# Shaping a nanobody against ribosomal protein bS20

Target, small ribosomal subunit protein bS20 from the Terrabacteria group: MPQRAHMEKHLRQTRKRTLRNRTRRRDMKEAVRAVVEAAQAGNADAVKGALPQAQQAIDKAARHGIIHPNTAGRRKSRLVARVRRMLEQE

Starting nanobody: QVQLQESGGGLVQAGGSLRLSCKASGIIFELYEYTWYRQAPGKERELVALITPSNSRVTVDSVKGRFTISRDNVQNTVYLEMNNLKPEDTAVYYCNAARRGRGGGYWGQGTQVTVSS

Predicted complex (target, then binder):
Amino acid sequence: MPQRAHMEKHLRQTRKRTLRNRTRRRDMKEAVRAVVEAAQAGNADAVKGALPQAQQAIDKAARHGIIHPNTAGRRKSRLVARVRRMLEQE
Amino acid sequence: QVQLQESGGGLVQAGGSLRLSCKASGIIFELYEYTWYRQAPGKERELVALITPSNSRVTVDSVKGRFTISRDNVQNTVYLEMNNLKPEDTAVYYCNAARRGRGGGYWGQGTQVTVSS
């Protein structure tokens, strides 16, 4: 009886962690896509306001093991360079 | 002629809810990205939320979980659902529409949101 209740609690905790990690991955991908699309639209103000949110989402994904820690800096660098280049094309 | 018309602002008690609307005319609505900004007295204008033609969204941390941006391509309207409002949300809220090749985009006149204690 006690081991069944312990196992059921463990399963609930595992499901919560899995859902949080999927949400973090989705948040990262959506924020990055939104900033890139804003840059494609030439919307420098929107890029300025939204880029920090995308960078935070990348860092959060790395902290929680959703992406490899070594890629966080590279992903942020590539994002900044990409959106800067798109805005300069105006 | 392009027009963005915000509405739905007003006075509300803390903890309350409002839905802002931004009705667009004179553009092909679904091709634009839409951003809500706000500006409180004595402060710089700040981004609140963004929605792109692909329905990708950004919401800033200070309002995440409380505000939701959406759009209706049939009614040519962008929405900002604001829940659990706080006095620090008090500001003029502006709608912006932007698209490739349209410079700085189009702005509405703003709608006042006032949240009392």

The site is a mostly helical, alanine-rich surface. Target Ala31, Ala34, Ala46 and Ala50 offer shallow nonpolar footing, while target Glu30, Arg33, Glu37 and Gln53 supply polar groups. Target Asn43 lies in a loop between helices.

Nothing here comes from an assay: all structures and effects on binding are model predictions. Each candidate is compared with the parent sequence, the best design up to that point. Numbering is sequential along each chain, and residues belong to the nanobody unless marked as the target's.

## The CDR2 and CDR3 loops

Problem: Pro53 in CDR2 grazes target Glu37, and Gly103 in CDR3 grazes target Gly42. What do Pro53→Met and Gly103→Arg do?

Solution: Predicted affinity increases, and this becomes the parent sequence. Met53 still only brushes target Glu37, while Arg103 just reaches target Glu90. Charge attraction may help, but such faint contacts explain little.

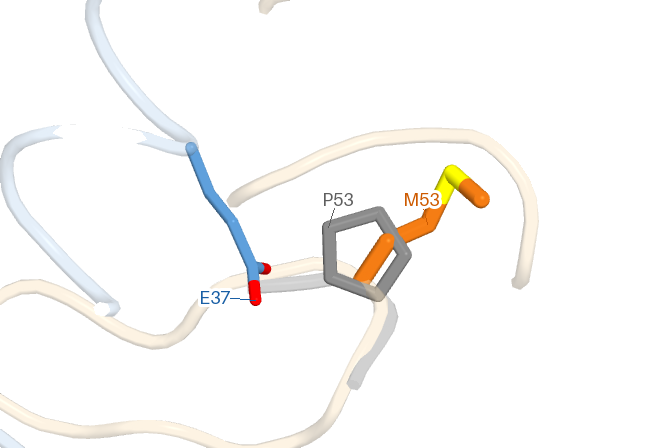
Pro53→Met beside target Glu37, with the old side chain gray, the new one orange and target residues blue. Only one of the repeated predictions is pictured each time, with dashes for its possible hydrogen bonds; the discussion ignores those that don't recur across predictions.

Problem: Leu50 rests against target Ala34, and Gly101 skims target Glu90. How do Leu50→Ala and Gly101→Ile fare?

Solution: The candidate underperforms badly in silico, with no reliable binding position. Alanine may be too short to reach the helix, or isoleucine may stiffen CDR3 unhelpfully.

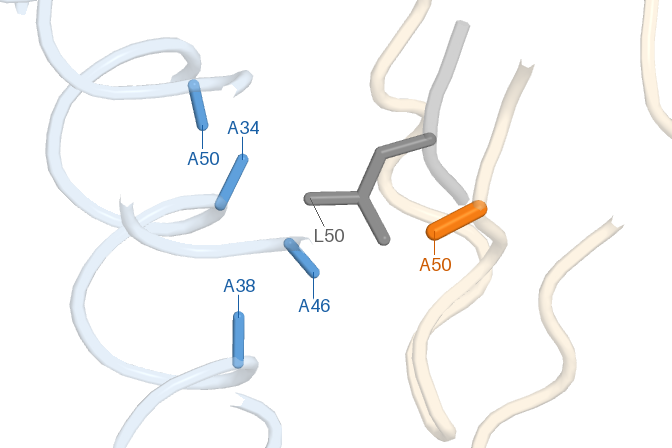
Leu50→Ala with target Ala34, Ala38, Ala46 and Ala50.

Problem: Arg100 hydrogen-bonds to the backbones of target Gln40 and Ala41, packs against the latter and forms a salt bridge with target Glu90, which Arg103 grazes. What follows from Arg100→Tyr and Arg103→Gly?

Solution: Predicted affinity decreases sharply. Tyr100 only brushes target Gln40 and Ala41, Gly103 has no lasting contact, and Arg57 loses a salt bridge to target Glu30. Losing arginine's reach and charge at position 100 is a plausible cause.

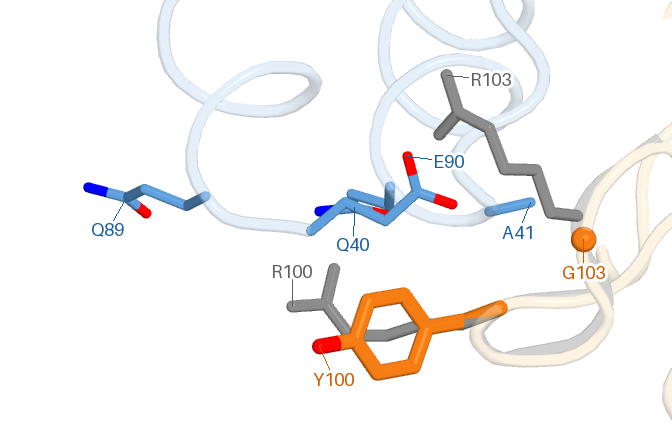
Arg100→Tyr and Arg103→Gly with target Gln40, Ala41 and Glu90.

Problem: Ser56 lies against target Arg33 and Ala34, and Ala98 against target Asn43; Arg99 and Gly101 skim target Ala41 and Glu90, respectively. What about Ser56→Val, Ala98→Leu, Arg99→Lys and Gly101→Tyr?

Solution: This candidate is far inferior by the score, and its placement is uncertain. Three positions gain bulk, so crowding is possible, though no single substitution can be blamed.

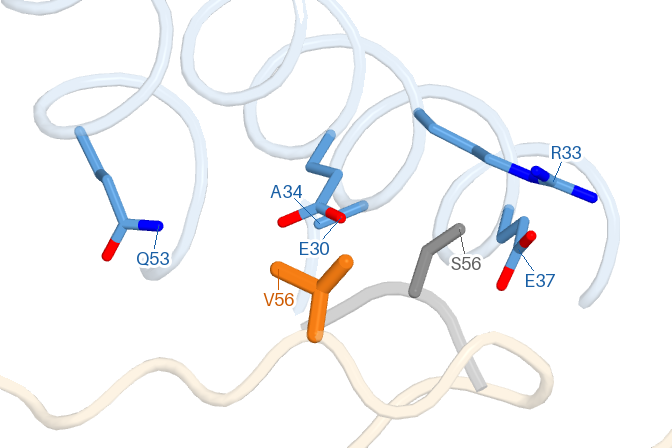
Ser56→Val with target Glu30, Arg33, Ala34 and Glu37.

Problem: Leu50 touches target Ala34, Ser54 hydrogen-bonds to target Arg33 and Glu37, Arg57 pairs with target Glu30, and Arg100 holds target Gln40, Ala41 and Glu90. What happens with Leu50→Met, Ser54→Gly, Arg57→Tyr and Arg100→Gln?

Solution: Predicted affinity decreases steeply, and no dependable complex emerges. Removing a hydroxyl and two positive charges probably weakens the polar anchors of both loops.

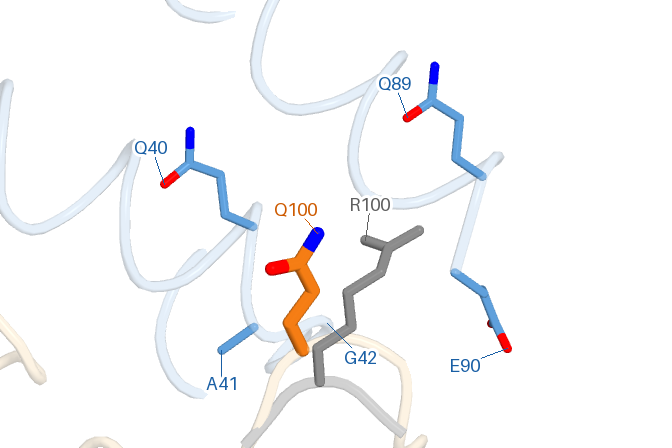
Arg100→Gln with target Gln40, Ala41 and Glu90.

## Along the target's alanine-rich face

Problem: Asn55 brushes target Glu30, and Ser56 sits against target Arg33 and Ala34. How does the loop respond to Asn55→Gly and Ser56→Gly?

Solution: In silico, it underperforms by a wide margin. Gly55 has no stable contact, Gly56 only skims target Ala34, and Glu33 comes away from target Ala41. Adjacent glycines likely cost packing and loosen the turn.

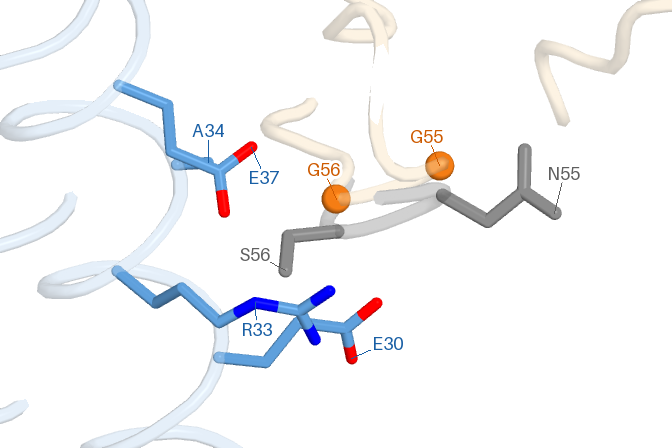
Asn55→Gly and Ser56→Gly with target Glu30, Arg33 and Ala34.

Problem: Glu33 in CDR1 touches target Ala38 and Ala41 and hydrogen-bonds to target Asn43. Ser56 meets target Arg33 and Ala34, while Asn55 and Arg103 graze target Glu30 and Glu90, respectively. What comes of Glu33→Pro, Asn55→Leu, Ser56→Arg and Arg103→Gly?

Solution: The result is far inferior by the score. Pro33 keeps only target Ala41, and Leu55 and Gly103 hold nothing. Arg56 gains a salt bridge to target Glu30, but Arg57 loses its bonds there. Arg56 also puts positive charge beside target Arg33, so repulsion may contribute.

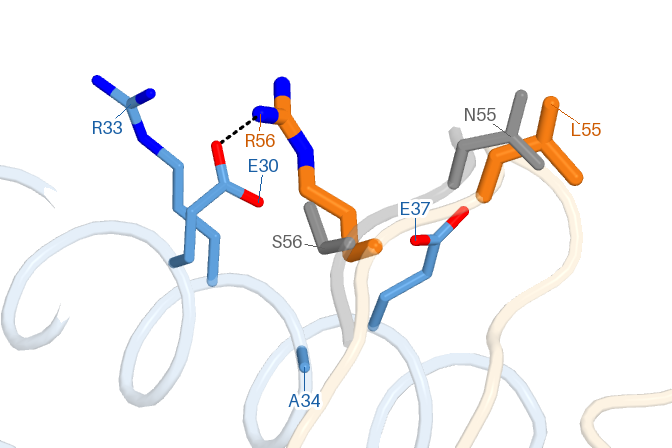
Ser56→Arg and Asn55→Leu with target Glu30, Arg33 and Ala34.

Problem: Glu33 contacts target Ala38, Ala41 and Asn43, and Val58 nestles among target Ala31, Ala50 and Gln53. What is the effect of Glu33→Val and Val58→Ile?

Solution: The pair outperforms the parent sequence in silico and replaces it. Ile58 adds target Ala34, which Leu50 releases. Val33 retains target Ala41, and Asn96 now hydrogen-bonds to target Asn43. Isoleucine's extra carbon may fill the shallow patch better, while valine removes a charge from nonpolar surroundings; either could account for the gain.

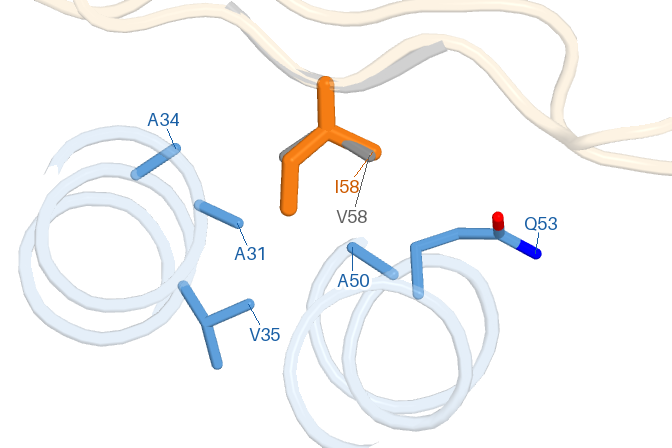
Val58→Ile with target Ala31, Ala34, Ala50 and Gln53.

Problem: Ser56 still abuts target Arg33 and Ala34, and Arg99 skims target Ala41. How do Ser56→Gln and Arg99→Trp compare?

Solution: Predicted affinity decreases greatly, leaving no trustworthy binding position. Like the valine and arginine candidates, this one suggests limited room at position 56, although tryptophan could also be responsible.

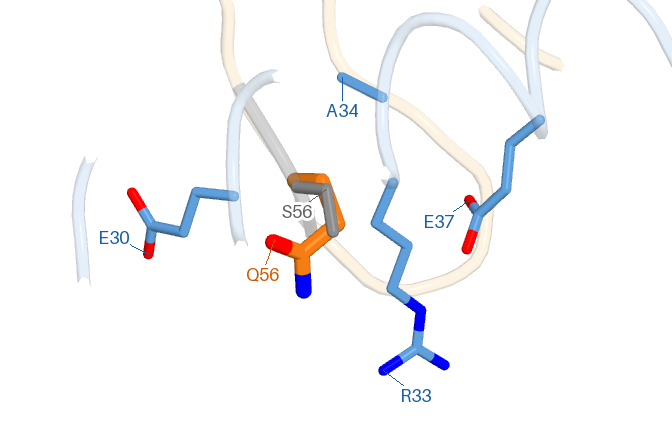
Ser56→Gln with target Glu30, Arg33, Ala34 and Glu37.

## Polar contacts on the helix and loop

Problem: Ser54 bonds to target Arg33 and Glu37, and Arg57's backbone to target Glu30. Asn55 and Thr59 brush target Glu30 and Gln53, respectively. What do Ser54→Asp, Asn55→Phe, Arg57→Tyr and Thr59→Gly do?

Solution: The candidate underperforms heavily in silico and cannot be placed reliably. One suspect is aspartate, which would replace a hydrogen-bond donor with a negative charge beside target Glu37.

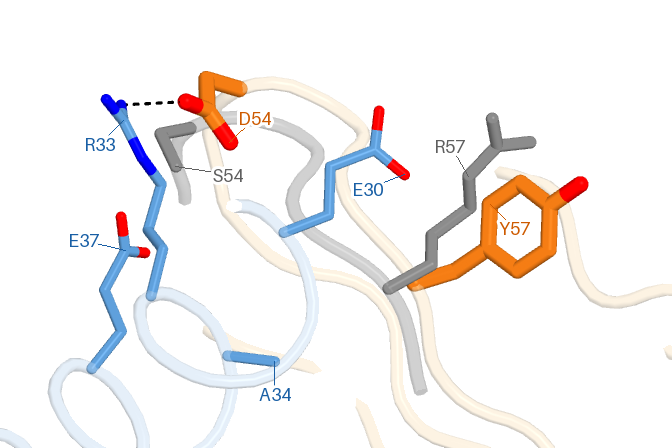
Ser54→Asp and Arg57→Tyr with target Glu30, Arg33 and Glu37.

Problem: Asn96 hydrogen-bonds to target Asn43, and Arg99 lightly touches target Ala41. Where do Asn96→Gly and Arg99→His lead?

Solution: By the score, this is much inferior. Gly96 loses contact, while His99 still grazes target Ala41. Leu47 gains target Ala50, but Val60 leaves target Gln53, and Arg100 loses its bonds to target Gln40 and Ala41. The substitutions may unsettle CDR3 as a whole.

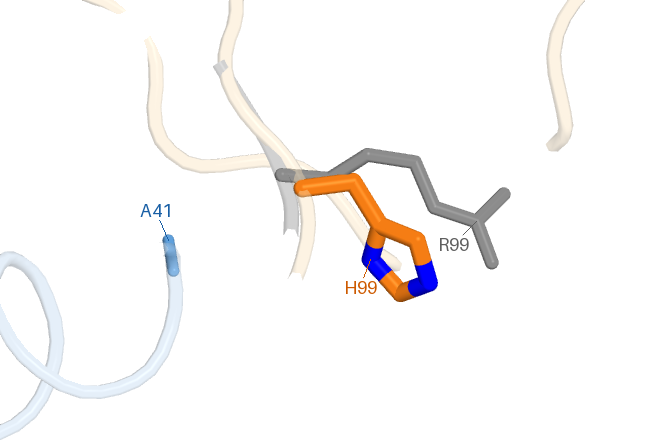
Arg99→His beside target Ala41.

Problem: Ser54 links target Arg33 and Glu37, while Ile58 covers target Ala31, Ala34, Ala50 and Gln53. What changes with Ser54→Glu and Ile58→Met?

Solution: Predicted affinity decreases substantially. Glu54 presses against the like-charged target Glu37, Met58 misses target Ala34, and Asn96 releases target Asn43. New bonds, including Ser56 to target Glu37 and Asp61 to target Lys60, apparently cannot offset the repulsion and poorer packing.

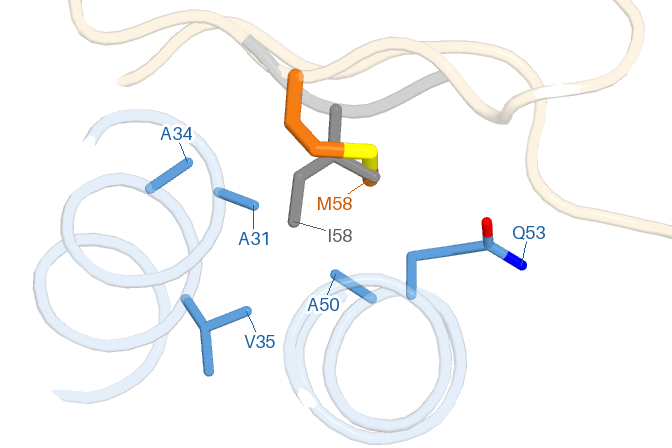
Ile58→Met with target Ala31, Ala34, Ala50 and Gln53.

Problem: Ser54 bonds to target Arg33 and Glu37, and Arg100 to target Gln40 and Ala41. Asn55 and Arg99 skim target Glu30 and Ala41, respectively. How do Ser54→Asn, Asn55→Gln, Arg99→Ser and Arg100→Trp perform?

Solution: They underperform markedly in silico. Asn54 holds target Glu37 but drops target Arg33. Trp100 packs against target Ala41 and Glu90 but drops target Gln40, while Gln55 and Ser99 remain peripheral. Despite new salt bridges elsewhere, Tyr37 and Leu47 leave target Ala46, and Asn96 leaves target Asn43, suggesting that the nanobody shifts.

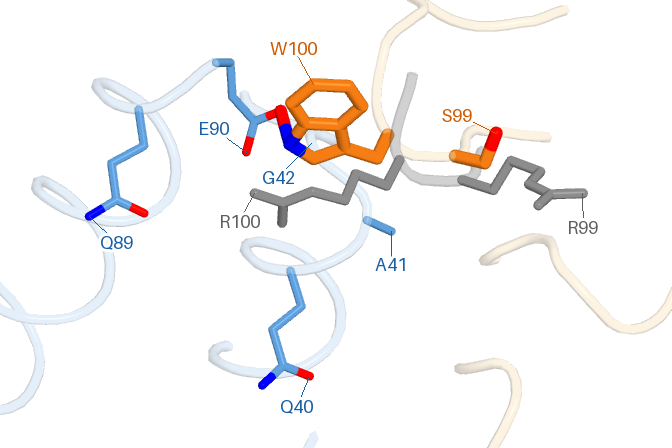
Arg100→Trp and Arg99→Ser with target Gln40, Ala41 and Glu90.

Problem: Thr52 packs against target Ala34 and Glu37, hydrogen-bonding to the latter, and Arg100 bonds to the backbones of target Gln40 and Ala41. What about Thr52→His and Arg100→Val?

Solution: Predicted affinity decreases severely, with no convincing arrangement of the complex. Histidine may be too large for threonine's niche, and valine's side chain cannot hydrogen-bond.

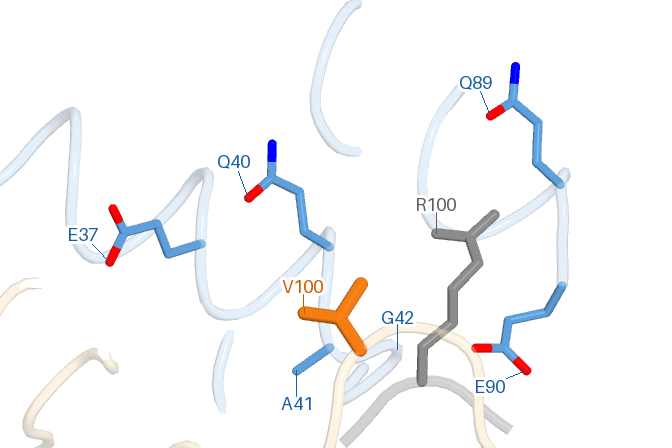
Arg100→Val, laid onto the parent sequence's pose, with target Gln40, Ala41 and Glu90.

## The CDR2 turn and the interface rim

Problem: Glu30 and Gly105 have no lasting target contact, Met53 grazes target Glu37, and Ser56 meets target Arg33 and Ala34. What results from Glu30→Arg, Met53→Ala, Ser56→Ala and Gly105→Gln?

Solution: This candidate is superior by the score and becomes the parent sequence. Ala56 preserves serine's packing, Gln105 hydrogen-bonds to target Asn43, and Arg30 and Ala53 add no contacts. Leu47 moves from target Ala46 to Ala50, Ala98 leaves target Asn43, and Arg100 loses its hydrogen bond to target Gln40. The new bond and a snug methyl at position 56 may both help, but neither is tested alone.

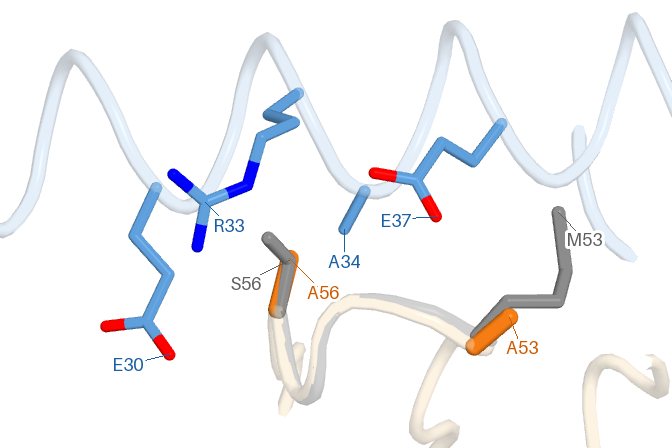
Ser56→Ala and Met53→Ala with target Arg33, Ala34 and Glu37.

Problem: Ala56 sits against target Arg33 and Ala34, and Gly101 brushes target Gln40. What do Ala56→Gly and Gly101→Tyr bring?

Solution: Predicted affinity decreases. Gly56 only skims the helix, and Tyr101 gains no firmer hold. Leu50 regains target Ala34 and Val33 trades target Ala41 for Glu37, but Arg57 loses its backbone bond to target Glu30. As in the earlier glycine candidate, position 56 seems to miss its side chain, though tyrosine may share the blame.

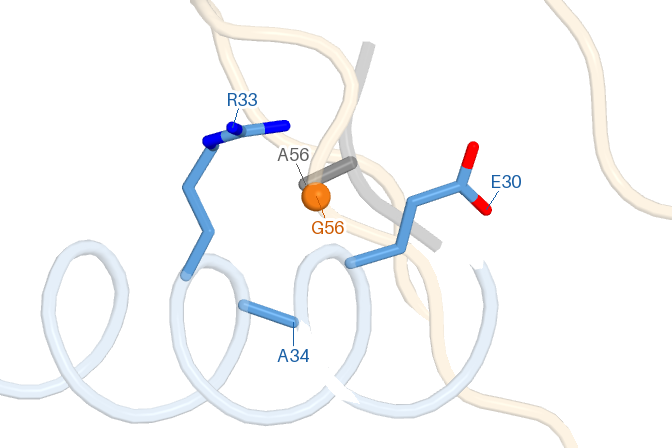
Ala56→Gly with target Glu30, Arg33 and Ala34.

## What this target wants

The best design carries Glu30→Arg, Glu33→Val, Pro53→Ala, Ser56→Ala, Val58→Ile, Gly103→Arg and Gly105→Gln. It far outperforms the starting nanobody in silico, and its interface is confidently modelled.

Final sequence: QVQLQESGGGLVQAGGSLRLSCKASGIIFRLYVYTWYRQAPGKERELVALITASNARITVDSVKGRFTISRDNVQNTVYLEMNNLKPEDTAVYYCNAARRGRRGQYWGQGTQVTVSS

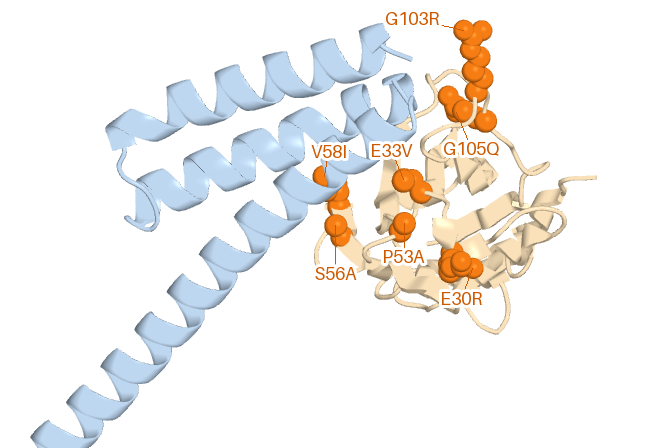
The final complex, with the target pale blue, the nanobody pale orange and side chains that differ from the start as orange spheres.

The predictions favor compact nonpolar side chains over the target's alanines: Ile58 across target Ala31, Ala34 and Ala50, Val33 on target Ala41, and Leu47 on target Gly49 and Ala50. Position 56 seems to need a small side chain, alanine or serine, against target Arg33 and Ala34.

Around that packing, they favor small hydroxyl residues at positions 52 and 54 for target Glu37, with Ser54 also reaching target Arg33. The amides of Asn96 and Gln105 suit target Asn43. Arg57's backbone holds target Glu30, Tyr37 bonds to the backbone of target Ala46, and Asp61 to target Gln56. Arg100, resting on target Gln40, appears worth keeping, since every candidate replacing it falls far behind.

The predictions argue against acids at position 54, glycine or bulk at position 56, and larger hydrophobic residues in place of Gly101. Because every candidate combines substitutions, these preferences remain inferences.